# Tuning an antibody Fv against a Nocardiopsaceae regulatory protein

The target is a regulatory protein from Nocardiopsaceae.

Target sequence: MRSIPVDTSQMVFIAAGSPRPKVKDRQTGEIKYNADGSPMWQLKVLAQVEDNDAETLLVSFPATNAITARLGTPLTVQGLTAIPWETNGRHGVAFSASSIAPLDLRRAAE

Starting Fv, with heavy and light chains each numbered sequentially: VH: QVQLVQSGAEVKKPGASVKVSCKGSGYTFTDAYIHWVRQAPGQRLEWIGEIRPYNGKTKYNQKFKGRVTLTVDISASTAYMELSSLRSEDTAVYYCARVRRYLPPGLFDIWGQGTLVTVSS VL: DVVMTQSPLSLPVTPGEPASISCRSSQSFDDLLSFIGFNWYLQKPGQSPQLLIYGVYRLFSGVPDRFSGSGSGTDFTLKISRVEAEDVGVYYCMQSLQTPYTFGQGTKVEIK

This is the structural model for those sequences.
């Protein structure tokens, strides 16, 4: 309800780190799961908007298996949403996506 | 196969205009952007501009301020570069090159064969 | 404009030996930004340029593993572990982070 769809039609994404499992409990290391039972992941993504504005986003997404994403890998990001939050006088924006996948330049032209 | 095929060499006098075509084949034309790059004899490559066939948006190198116009004809899968008020220093090989949509700028994965434009009096 | 400066400008090599080409940017970019817009191109004699390496180190389709790229900040390097005859041509570094996009002067690699 407080999620805002992001128009990605003019955006470029690349991996700015490796995917990490999203933990629910830092002490036990318990993994957070999506409603469909898939593990949740976090990936630091460099997002470039058309006019050279680039920002690093921390994006959460479900995936059955870890995606292969080395630093600098171009990415397809689907269903990106911004989730504004406010707690104890602090505020920010969390990002989630329906999916993230590497874009394979050796095969994508075909 | 993916190709960009350019129009043939041109000889022009100073003050004239030239229009170079770049026809894409083997891919969906609106799924990529077309860039133009030139190379004068013995010189480095010089970026001219970009056109996005999907929406017609352009970016230009300010060096060509007001002299260059990039257009597309989607139905013909063809991009055009028009350079006006030609000078002798505009003598160069002009290339078109493709960047696929949603990839970082400057990933020119396919290049045209080049079009020599000679400007002489 | 961002000026890209290559060294050396001429690089005669013996086949089978390594080669190294340096490129320096007049502006320092965030290390992460280099993965968006620092690239290498090769122009073989009589041909159009071709993409060789993108995002500092990533080999483009069909590029042999003897090529590698590295660097950060203002300083970037292309290496060929063992030069072959087909590697002759002019190598250009290129930045596409800020318009106008700019290329280095080129490094002519040729067989001794």
């Amino acid at each position: 309800m407080r999620s805002i769809p992001v128009d990605t039609s003019q955006m470029v994404f690349i991996a700015a780190g490796s995917p990490r499992p999203k933990v629910k409990d830092r002490q036990t290391g318990e993994i957070k799961y999506n409603a469909d039972g898939s593990p949740m992941w976090q990936l630091k993504v460099l997002a470039q908007v058309e006019d050279n504005d680039a920002e690093t986003l921390l994006v959460s997404f479900p995936a059955t298996n870890a995606i292969t994403a080395r630093l600098g890998t171009p990415l397809t990001v689907q269903g990106l949403t911004a989730i504004p939050w406010e707690t104890n006088g602090r505020h920010g924006v969390a990002f989630s996506a329906s999916s993230i996948a590497p874009l394979d330049l050796r095969r994508a032209a075909e | 196969q993916v190709q960009l095929v350019q129009s043939g060499a041109e000889v022009k006098k100073p003050g004239a205009s030239v229009k170079v075509s770049c026809k894409g084949s083997g891919y969906t034309f609106t799924d990529a952007y077309i860039h133009w790059v030139r190379q004068a004899p013995g010189q480095r490559l010089e970026w001219i501009g970009e056109i996005r066939p999907y929406n017609g948006k352009t970016k230009y190198n300010q060096k060509f301020k007001g002299r260059v116009t990039l257009t597309v004809d989607i139905s013909a899968s063809t991009a055009y570069m028009e350079l006006s008020s030609l000078r002798s220093e505009d003598t160069a090989v002009y290339y078109c090159a493709r960047v696929r949509r949603y990839l970082p700028p400057g990933l020119f994965d396919i290049w045209g064969q080049g079009t020599l434009v000679t400007v002489s009096s | 404009d961002v000026v890209m400066t290559q060294s050396p400008l001429s690089l005669p090599v013996t086949p089978g030996e390594p080669a190294s080409i340096s490129c320096r940017s007049s502006q320092s970019f965030d290390d992460l930004l280099s993965f968006i817009g620092f690239n290498w191109y090769l122009q073989k004699p009589g041909q159009s340029p071709q993409l060789l390496i993108y995002g500092v180190y990533r080999l483009f389709s069909g590029v042999p593993d003897r090529f590698s790229g590295s660097g950060s900040g203002t300083d970037f390097t292309l290496k060929i572990s063992r030069v072959e005859a087909e590697d002759v041509g002019v190598y250009y570094c290129m930045q596409s982070l800020q318009t106008p996009y700019t290329f280095g002067q080129g490094t002519k690699v040729e067989i001794k």

All structures and binding effects described here are computed predictions, not measurements.

## Design 1

The first mutations are heavy p.Tyr102Asn / light p.Phe35Trp / light p.Arg58Leu. In the starting antibody, heavy Tyr102 rests against target Ser9, light Phe35 covers target Leu71 and Gly72, and light Arg58 hydrogen-bonds to target Thr73.

The design ranks higher and becomes the baseline, with all three mutations carried forward. Heavy Asn102 hydrogen-bonds to the backbone of target Met11, and light Leu58 lies against target Arg70 and Gly72, while light Trp35 has no stable partner. Heavy Arg52 also trades its bond to target Gln10 for a salt bridge with target Asp51. The backbone bond and the removal of a positive charge near target Arg70 may both help, but their effects cannot be separated.

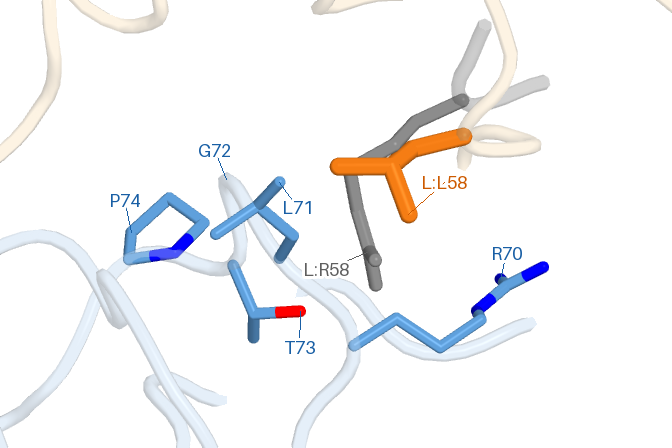
Light p.Arg58Leu beside target Arg70 to Pro74, with the old side chain gray, the new one orange and target residues blue. Only one of the repeated predictions is pictured each time, with dashes for its possible hydrogen bonds; the description keeps to bonds found in a majority of the models.

## Design 2

Next comes heavy p.Arg100Leu / light p.Asp31Glu / light p.Tyr57Ser. Heavy Arg100 grazes target Leu103 to Leu105, and light Asp31 has no lasting contact. Light Tyr57 leans on target Arg70 and hydrogen-bonds to the backbone of target Leu71.

Predicted affinity decreases sharply, so the baseline stands. Light Ser57 hydrogen-bonds to target Arg70, while the other new residues engage nothing steadily. Serine is probably too short to replace tyrosine's packing and backbone bond.

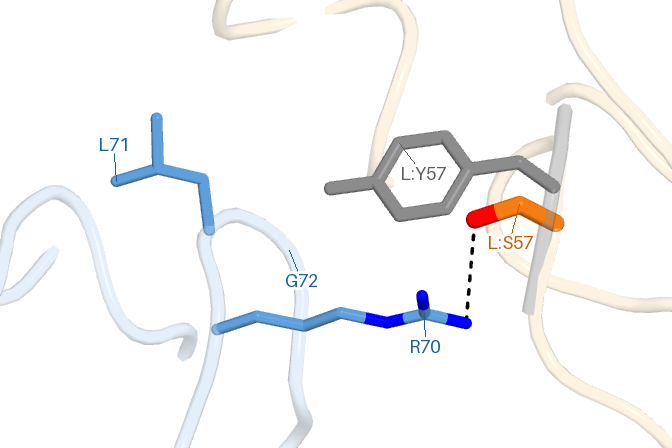
Light p.Tyr57Ser with target Arg70, Leu71 and Gly72.

## Design 3

In heavy p.Asn102Met / light p.Leu58Asp, the outgoing asparagine bonds to the backbone of target Met11, and the leucine touches target Arg70 and Gly72.

The pair ranks far lower and is dropped. The antibody cannot be placed reliably, leaving no contacts to interpret, although methionine's side chain lacks asparagine's hydrogen-bonding amide.

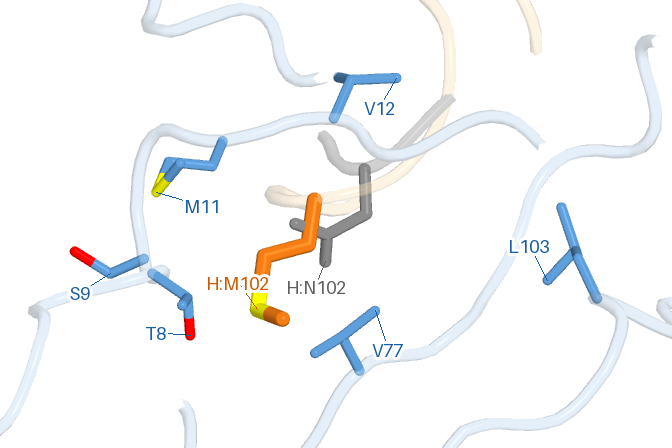
Heavy p.Asn102Met amid target residues including Ser9, Met11 and Val12.

## Design 4

Light p.Tyr57Ser/p.Thr99Leu replaces the tyrosine that meets target Arg70 and Leu71, along with a threonine that has no steady partner.

The change is predicted to be strongly deleterious and is not kept. Light Ser57 again bonds to target Arg70, and light Leu99 stays unengaged. Two designs with different accompanying mutations now point to the lost tyrosine as the likely cause.

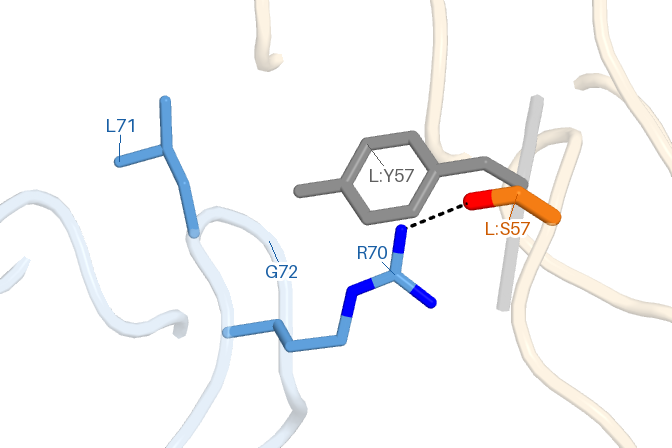
Light p.Tyr57Ser next to target Arg70 to Gly72.

## Design 5

This design carries heavy p.Leu107Ser / light p.Tyr54Phe. Heavy Leu107 makes no persistent contact, whereas light Tyr54, a framework residue, sits against target Pro74 and Leu105.

The pair is predicted to be neutral, and the baseline is unchanged. Light Phe54 keeps both contacts, suggesting that the ring matters more than the hydroxyl on this nonpolar patch. Heavy Ser107 finds no partner.

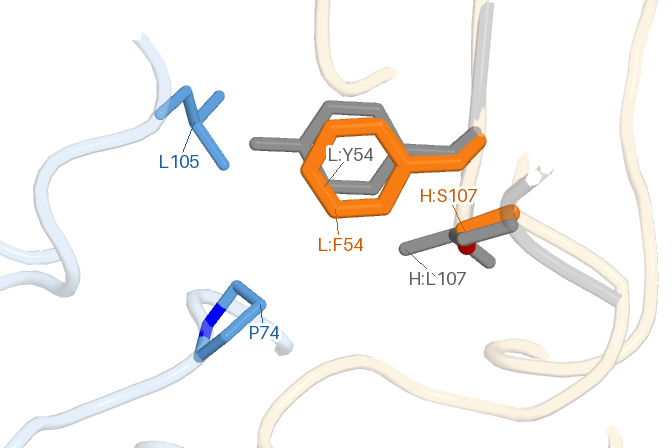
Light p.Tyr54Phe / heavy p.Leu107Ser with target Pro74 and Leu105.

## Design 6

Light p.Leu58Asp/p.Ser61Trp alters two CDR-L2 residues: the leucine on target Arg70 and Gly72, and the serine against target Arg106.

The modelled interaction gets much weaker, and neither mutation is kept. In a shifted pose, light Asp58 forms a salt bridge with target Arg70. Light Trp61 spans target Arg106 to Ala108 and makes a backbone hydrogen bond with target Leu105. However, heavy Pro104 leaves target Val12 and Ile14, and the new contacts may not repay such lost hydrophobic packing.

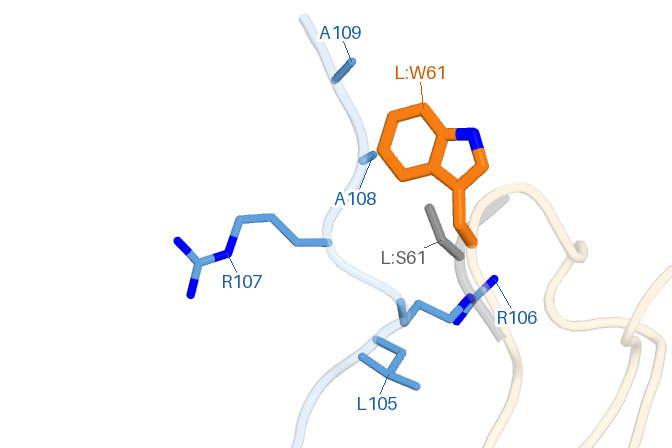
Light p.Ser61Trp along target Leu105 to Ala109, with the old binder overlaid on the new pose.

## Design 7

The mutations are heavy p.Arg52Phe / light p.Leu58Ile / light p.Ser61Tyr. Heavy Arg52 pairs with target Asp51, light Leu58 touches target Arg70 and Gly72, and light Ser61 meets target Arg106.

This combination ranks far below the baseline and is set aside. Heavy Phe52 only brushes target Gln10, light Ile58 retains just target Gly72, and light Tyr61 stays on target Arg106. The missing salt bridge and reduced packing are both plausible costs.

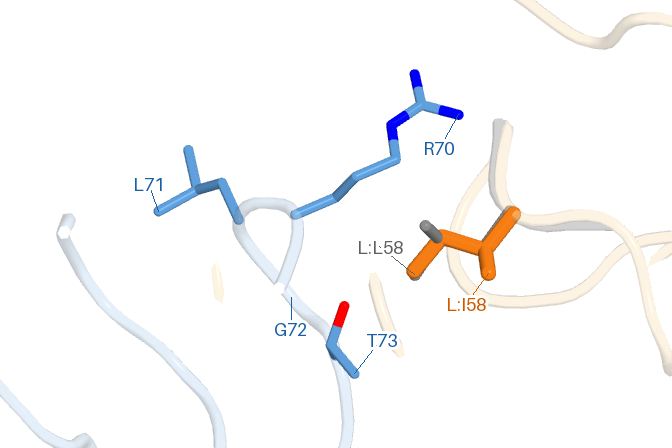
Light p.Leu58Ile beside target Arg70 to Thr73.

## Design 8

In heavy p.Tyr33Leu/p.Arg100Val/p.Asn102Leu, the original tyrosine has no stable contact, the arginine skims target Leu103 to Leu105, and the asparagine bonds to the backbone of target Met11.

Predicted affinity decreases, leaving the baseline in place. Heavy Leu33 and Val100 are unengaged, and heavy Leu102 only grazes target Thr8, Ser9, Met11 and Val12. Leucine resembles asparagine in size, but its side chain cannot hydrogen-bond, which may explain part of the loss.

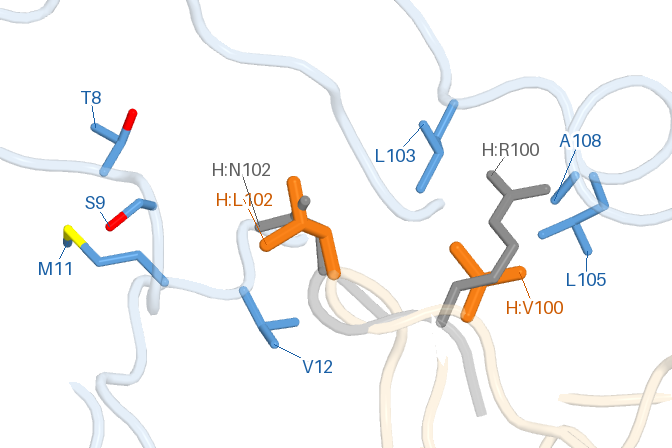
Heavy p.Arg100Val/p.Asn102Leu with target residues including Met11, Val12, Leu103 and Leu105.

## Design 9

Light p.Tyr57Asp/p.Ser61Asp puts acids in place of the tyrosine on target Arg70 and Leu71 and the serine on target Arg106.

The pair is predicted to be highly deleterious and is discarded. Light Asp57 forms a salt bridge with target Arg70 but loses the backbone bond to target Leu71, while light Asp61 touches target Leu105 and Arg106. Charge pairing appears to be a poor substitute for tyrosine's ring and reach.

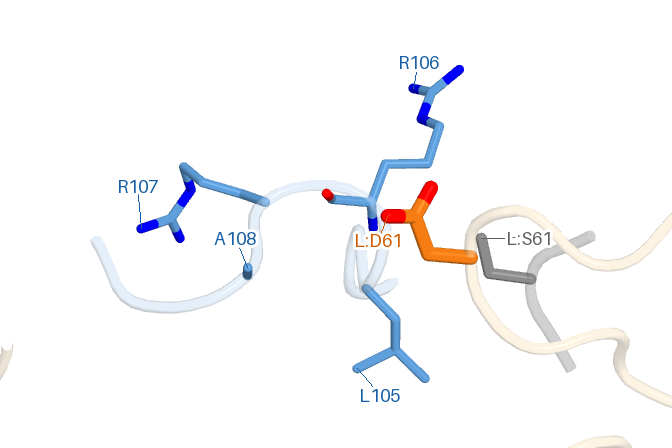
Light p.Ser61Asp alongside target Leu105 to Ala108.

## Design 10

Light p.Ile36His/p.Ser61Met replaces an isoleucine touching target Ile14 and the serine next to target Arg106.

The design ranks lower, so the baseline holds. Light Met61 adds contact with target Arg107 and a backbone bond to target Leu105. Light His36, however, scarcely reaches target Ile14 and Gln48, and heavy Pro104 also loses target Ile14. Loosening the cover over this hydrophobic residue may outweigh the gains.

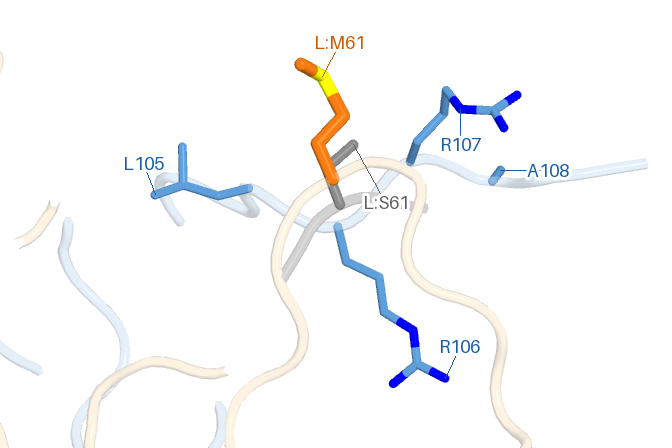
Light p.Ser61Met with target Leu105 to Ala108.

## Design 11

Light p.Tyr54Asp/p.Tyr57His changes two tyrosines, the first lying on target Pro74 and Leu105, the second engaging target Arg70 and Leu71.

A large decrease in predicted affinity rules the pair out. Light His57 preserves the tyrosine's contacts and adds a hydrogen bond to target Arg70, whereas light Asp54 hardly meets target Leu105. Exchanging a ring for a charge on that nonpolar patch is the likelier cause, though histidine may contribute.

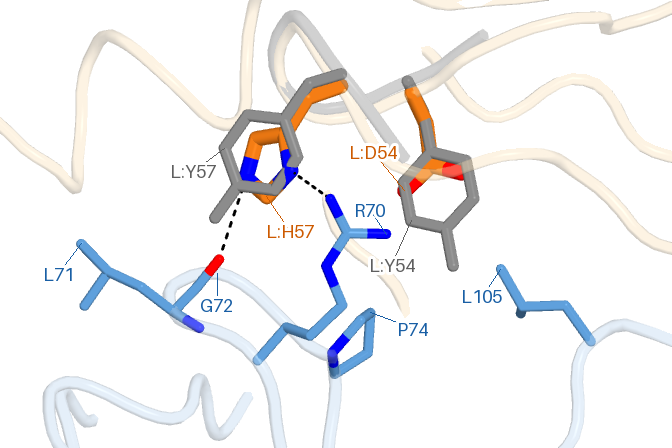
Light p.Tyr54Asp/p.Tyr57His with target Arg70 to Gly72, Pro74 and Leu105.

## Design 12

Here the mutations are heavy p.Tyr54Thr / light p.Leu59Gln. Heavy Tyr54 rests on target Gln10, and light Leu59 has no regular partner.

The design ranks about level with the baseline, which is retained. Neither new residue holds a target contact, so the tyrosine's touch on target Gln10 seems to contribute little.

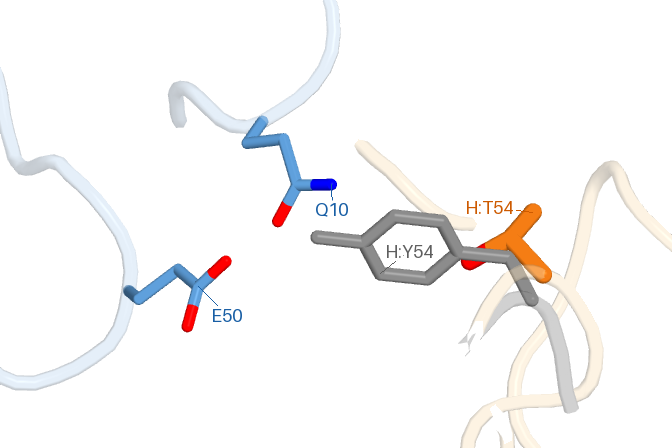
Heavy p.Tyr54Thr with target Gln10 and Glu50.

## Design 13

Heavy p.Tyr54Lys / heavy p.Arg100Ala / light p.Phe38Tyr replaces the tyrosine on target Gln10, the arginine grazing target Leu103 to Leu105, and a phenylalanine without steady contacts.

The modelled interaction gets far weaker, and the mutations are dropped. No dependable binding geometry emerges, so contacts cannot explain why. Each design so far that replaces heavy Arg100 ranks lower, but none changes it alone.

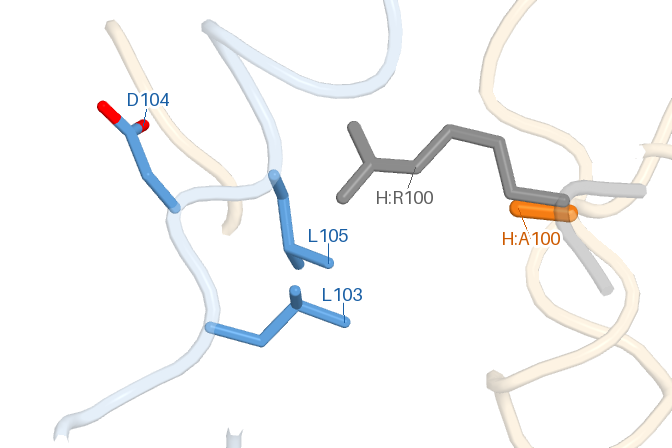
Heavy p.Arg100Ala with target Leu103, Asp104 and Leu105.

## Design 14

Heavy p.Asn102Tyr / light p.Leu58Asn restores the starting tyrosine where asparagine bonds to target Met11, and replaces the leucine on target Arg70 and Gly72.

It ranks much lower and is not adopted. Its placement on the target is too uncertain to read. As in design 3, the result suggests that heavy Asn102, light Leu58 or both matter.

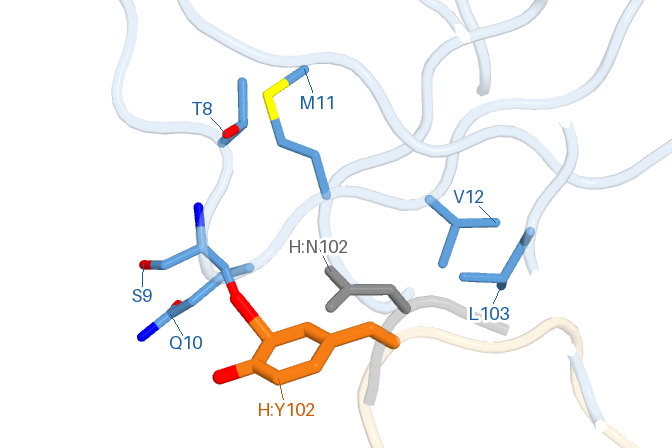
Heavy p.Asn102Tyr with target Thr8 to Val12 and Leu103.

## Design 15

This design combines heavy p.Arg52Phe / heavy p.Pro104Asn / light p.Tyr54Asn. The arginine pairs with target Asp51, the proline nestles against target Val12 and Ile14, and the tyrosine covers target Pro74 and Leu105.

Predicted affinity decreases steeply, and the baseline remains. The model offers no trustworthy pose. Removing a salt bridge and nonpolar packing together could account for this, but no single mutation can be blamed.

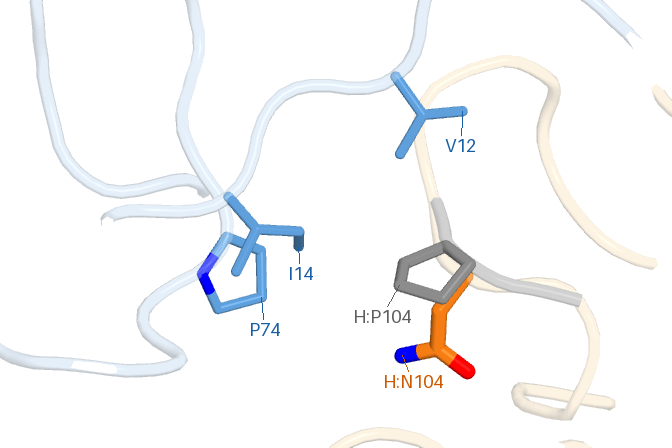
Heavy p.Pro104Asn with target Val12, Ile14 and Pro74.

## Design 16

The mutations are heavy p.Tyr33Asn / heavy p.Lys59Asn / light p.Leu32Ile. Heavy Tyr33 has no firm contact, heavy Lys59 forms a salt bridge with target Asp51, and light Leu32 fits among target Ile14, Ala16, Leu46 and Leu71.

The set is predicted to be deleterious and is not kept. Neither asparagine engages the target, and light Ile32 loses target Ile14 while keeping its other partners. The lost charge pair and altered side-chain branching may each play a part.

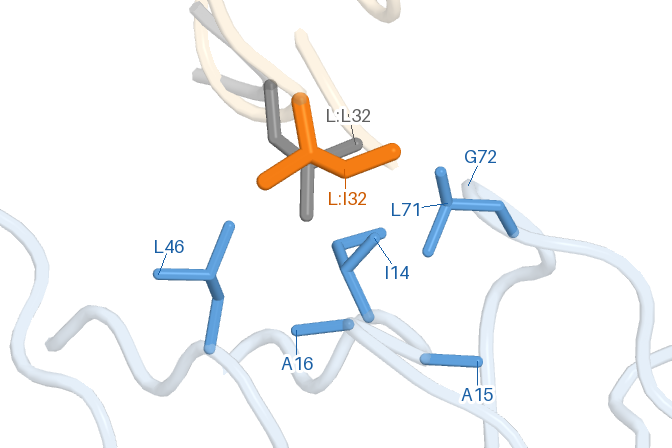
Light p.Leu32Ile among target residues including Ile14, Ala16, Leu46 and Leu71.

## Design 17

Heavy p.Tyr54Trp / light p.Phe60Ile replaces the tyrosine on target Gln10 and a phenylalanine on target Leu105.

The modelled interaction gets stronger, and both mutations enter the baseline. Heavy Trp54 lies against target Glu50 and hydrogen-bonds to it, while heavy Arg101 gains a salt bridge to the same residue. Light Ile60 contacts target Leu105, Arg106 and Arg107. Tryptophan's broad ring and hydrogen-bond donor, isoleucine's wider contact, or both could explain the gain.

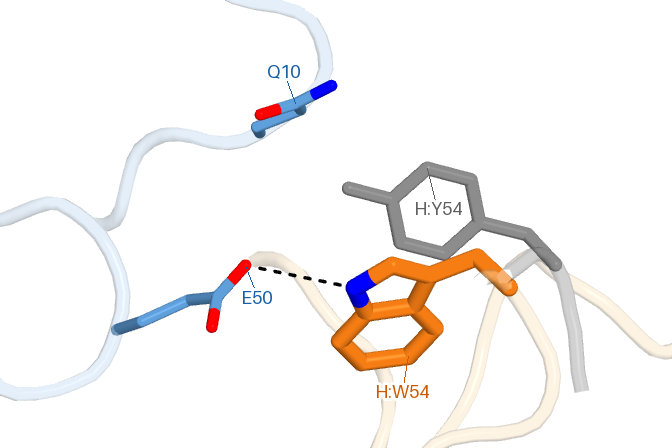
Heavy p.Tyr54Trp with target Gln10 and Glu50.

## What the target wants from a binder

Design 17 is the best overall and ranks far higher than the start, with moderate confidence in its predicted interface. It carries heavy p.Tyr54Trp/p.Tyr102Asn and light p.Phe35Trp/p.Arg58Leu/p.Phe60Ile.

Final sequence: VH: QVQLVQSGAEVKKPGASVKVSCKGSGYTFTDAYIHWVRQAPGQRLEWIGEIRPWNGKTKYNQKFKGRVTLTVDISASTAYMELSSLRSEDTAVYYCARVRRNLPPGLFDIWGQGTLVTVSS VL: DVVMTQSPLSLPVTPGEPASISCRSSQSFDDLLSWIGFNWYLQKPGQSPQLLIYGVYLLISGVPDRFSGSGSGTDFTLKISRVEAEDVGVYYCMQSLQTPYTFGQGTKVEIK

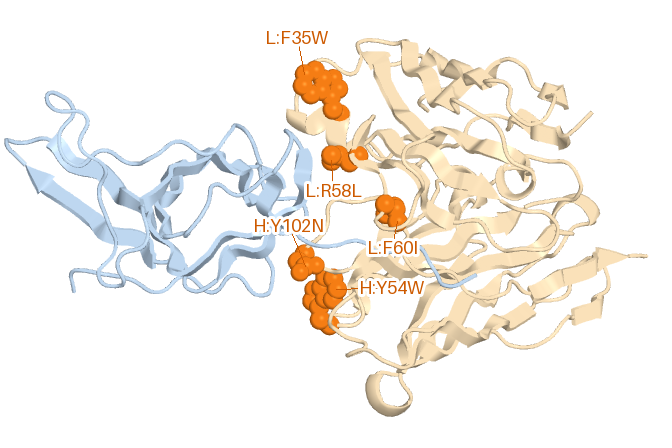
The final complex, with the target pale blue, the binder pale orange and side chains that differ from the start as orange spheres.

Every design changes several residues, so preferences at single positions are inferences. The predictions favor a hydrophobic core: heavy Pro104 and light Leu32 around target Ile14, with heavy Leu103 and an aromatic ring at light 54 over target Pro74 and Leu105. Nearby, they favor light Tyr57 and Leu58 along target Arg70 to Gly72, and light Ile60 with a small Ser61 along target Leu105 to Arg107.

Target Glu50 and Asp51 appear to suit the positive charges of heavy Arg52, Lys59 and Arg101, joined by heavy Trp54. Asparagine is favored at heavy 102, although its bond to target Met11 is not among the final model's contacts.

The predictions argue against acids at light 54, 57 or 58, against removing the salt bridges to target Asp51, and against gaining new contacts at the expense of hydrophobic packing.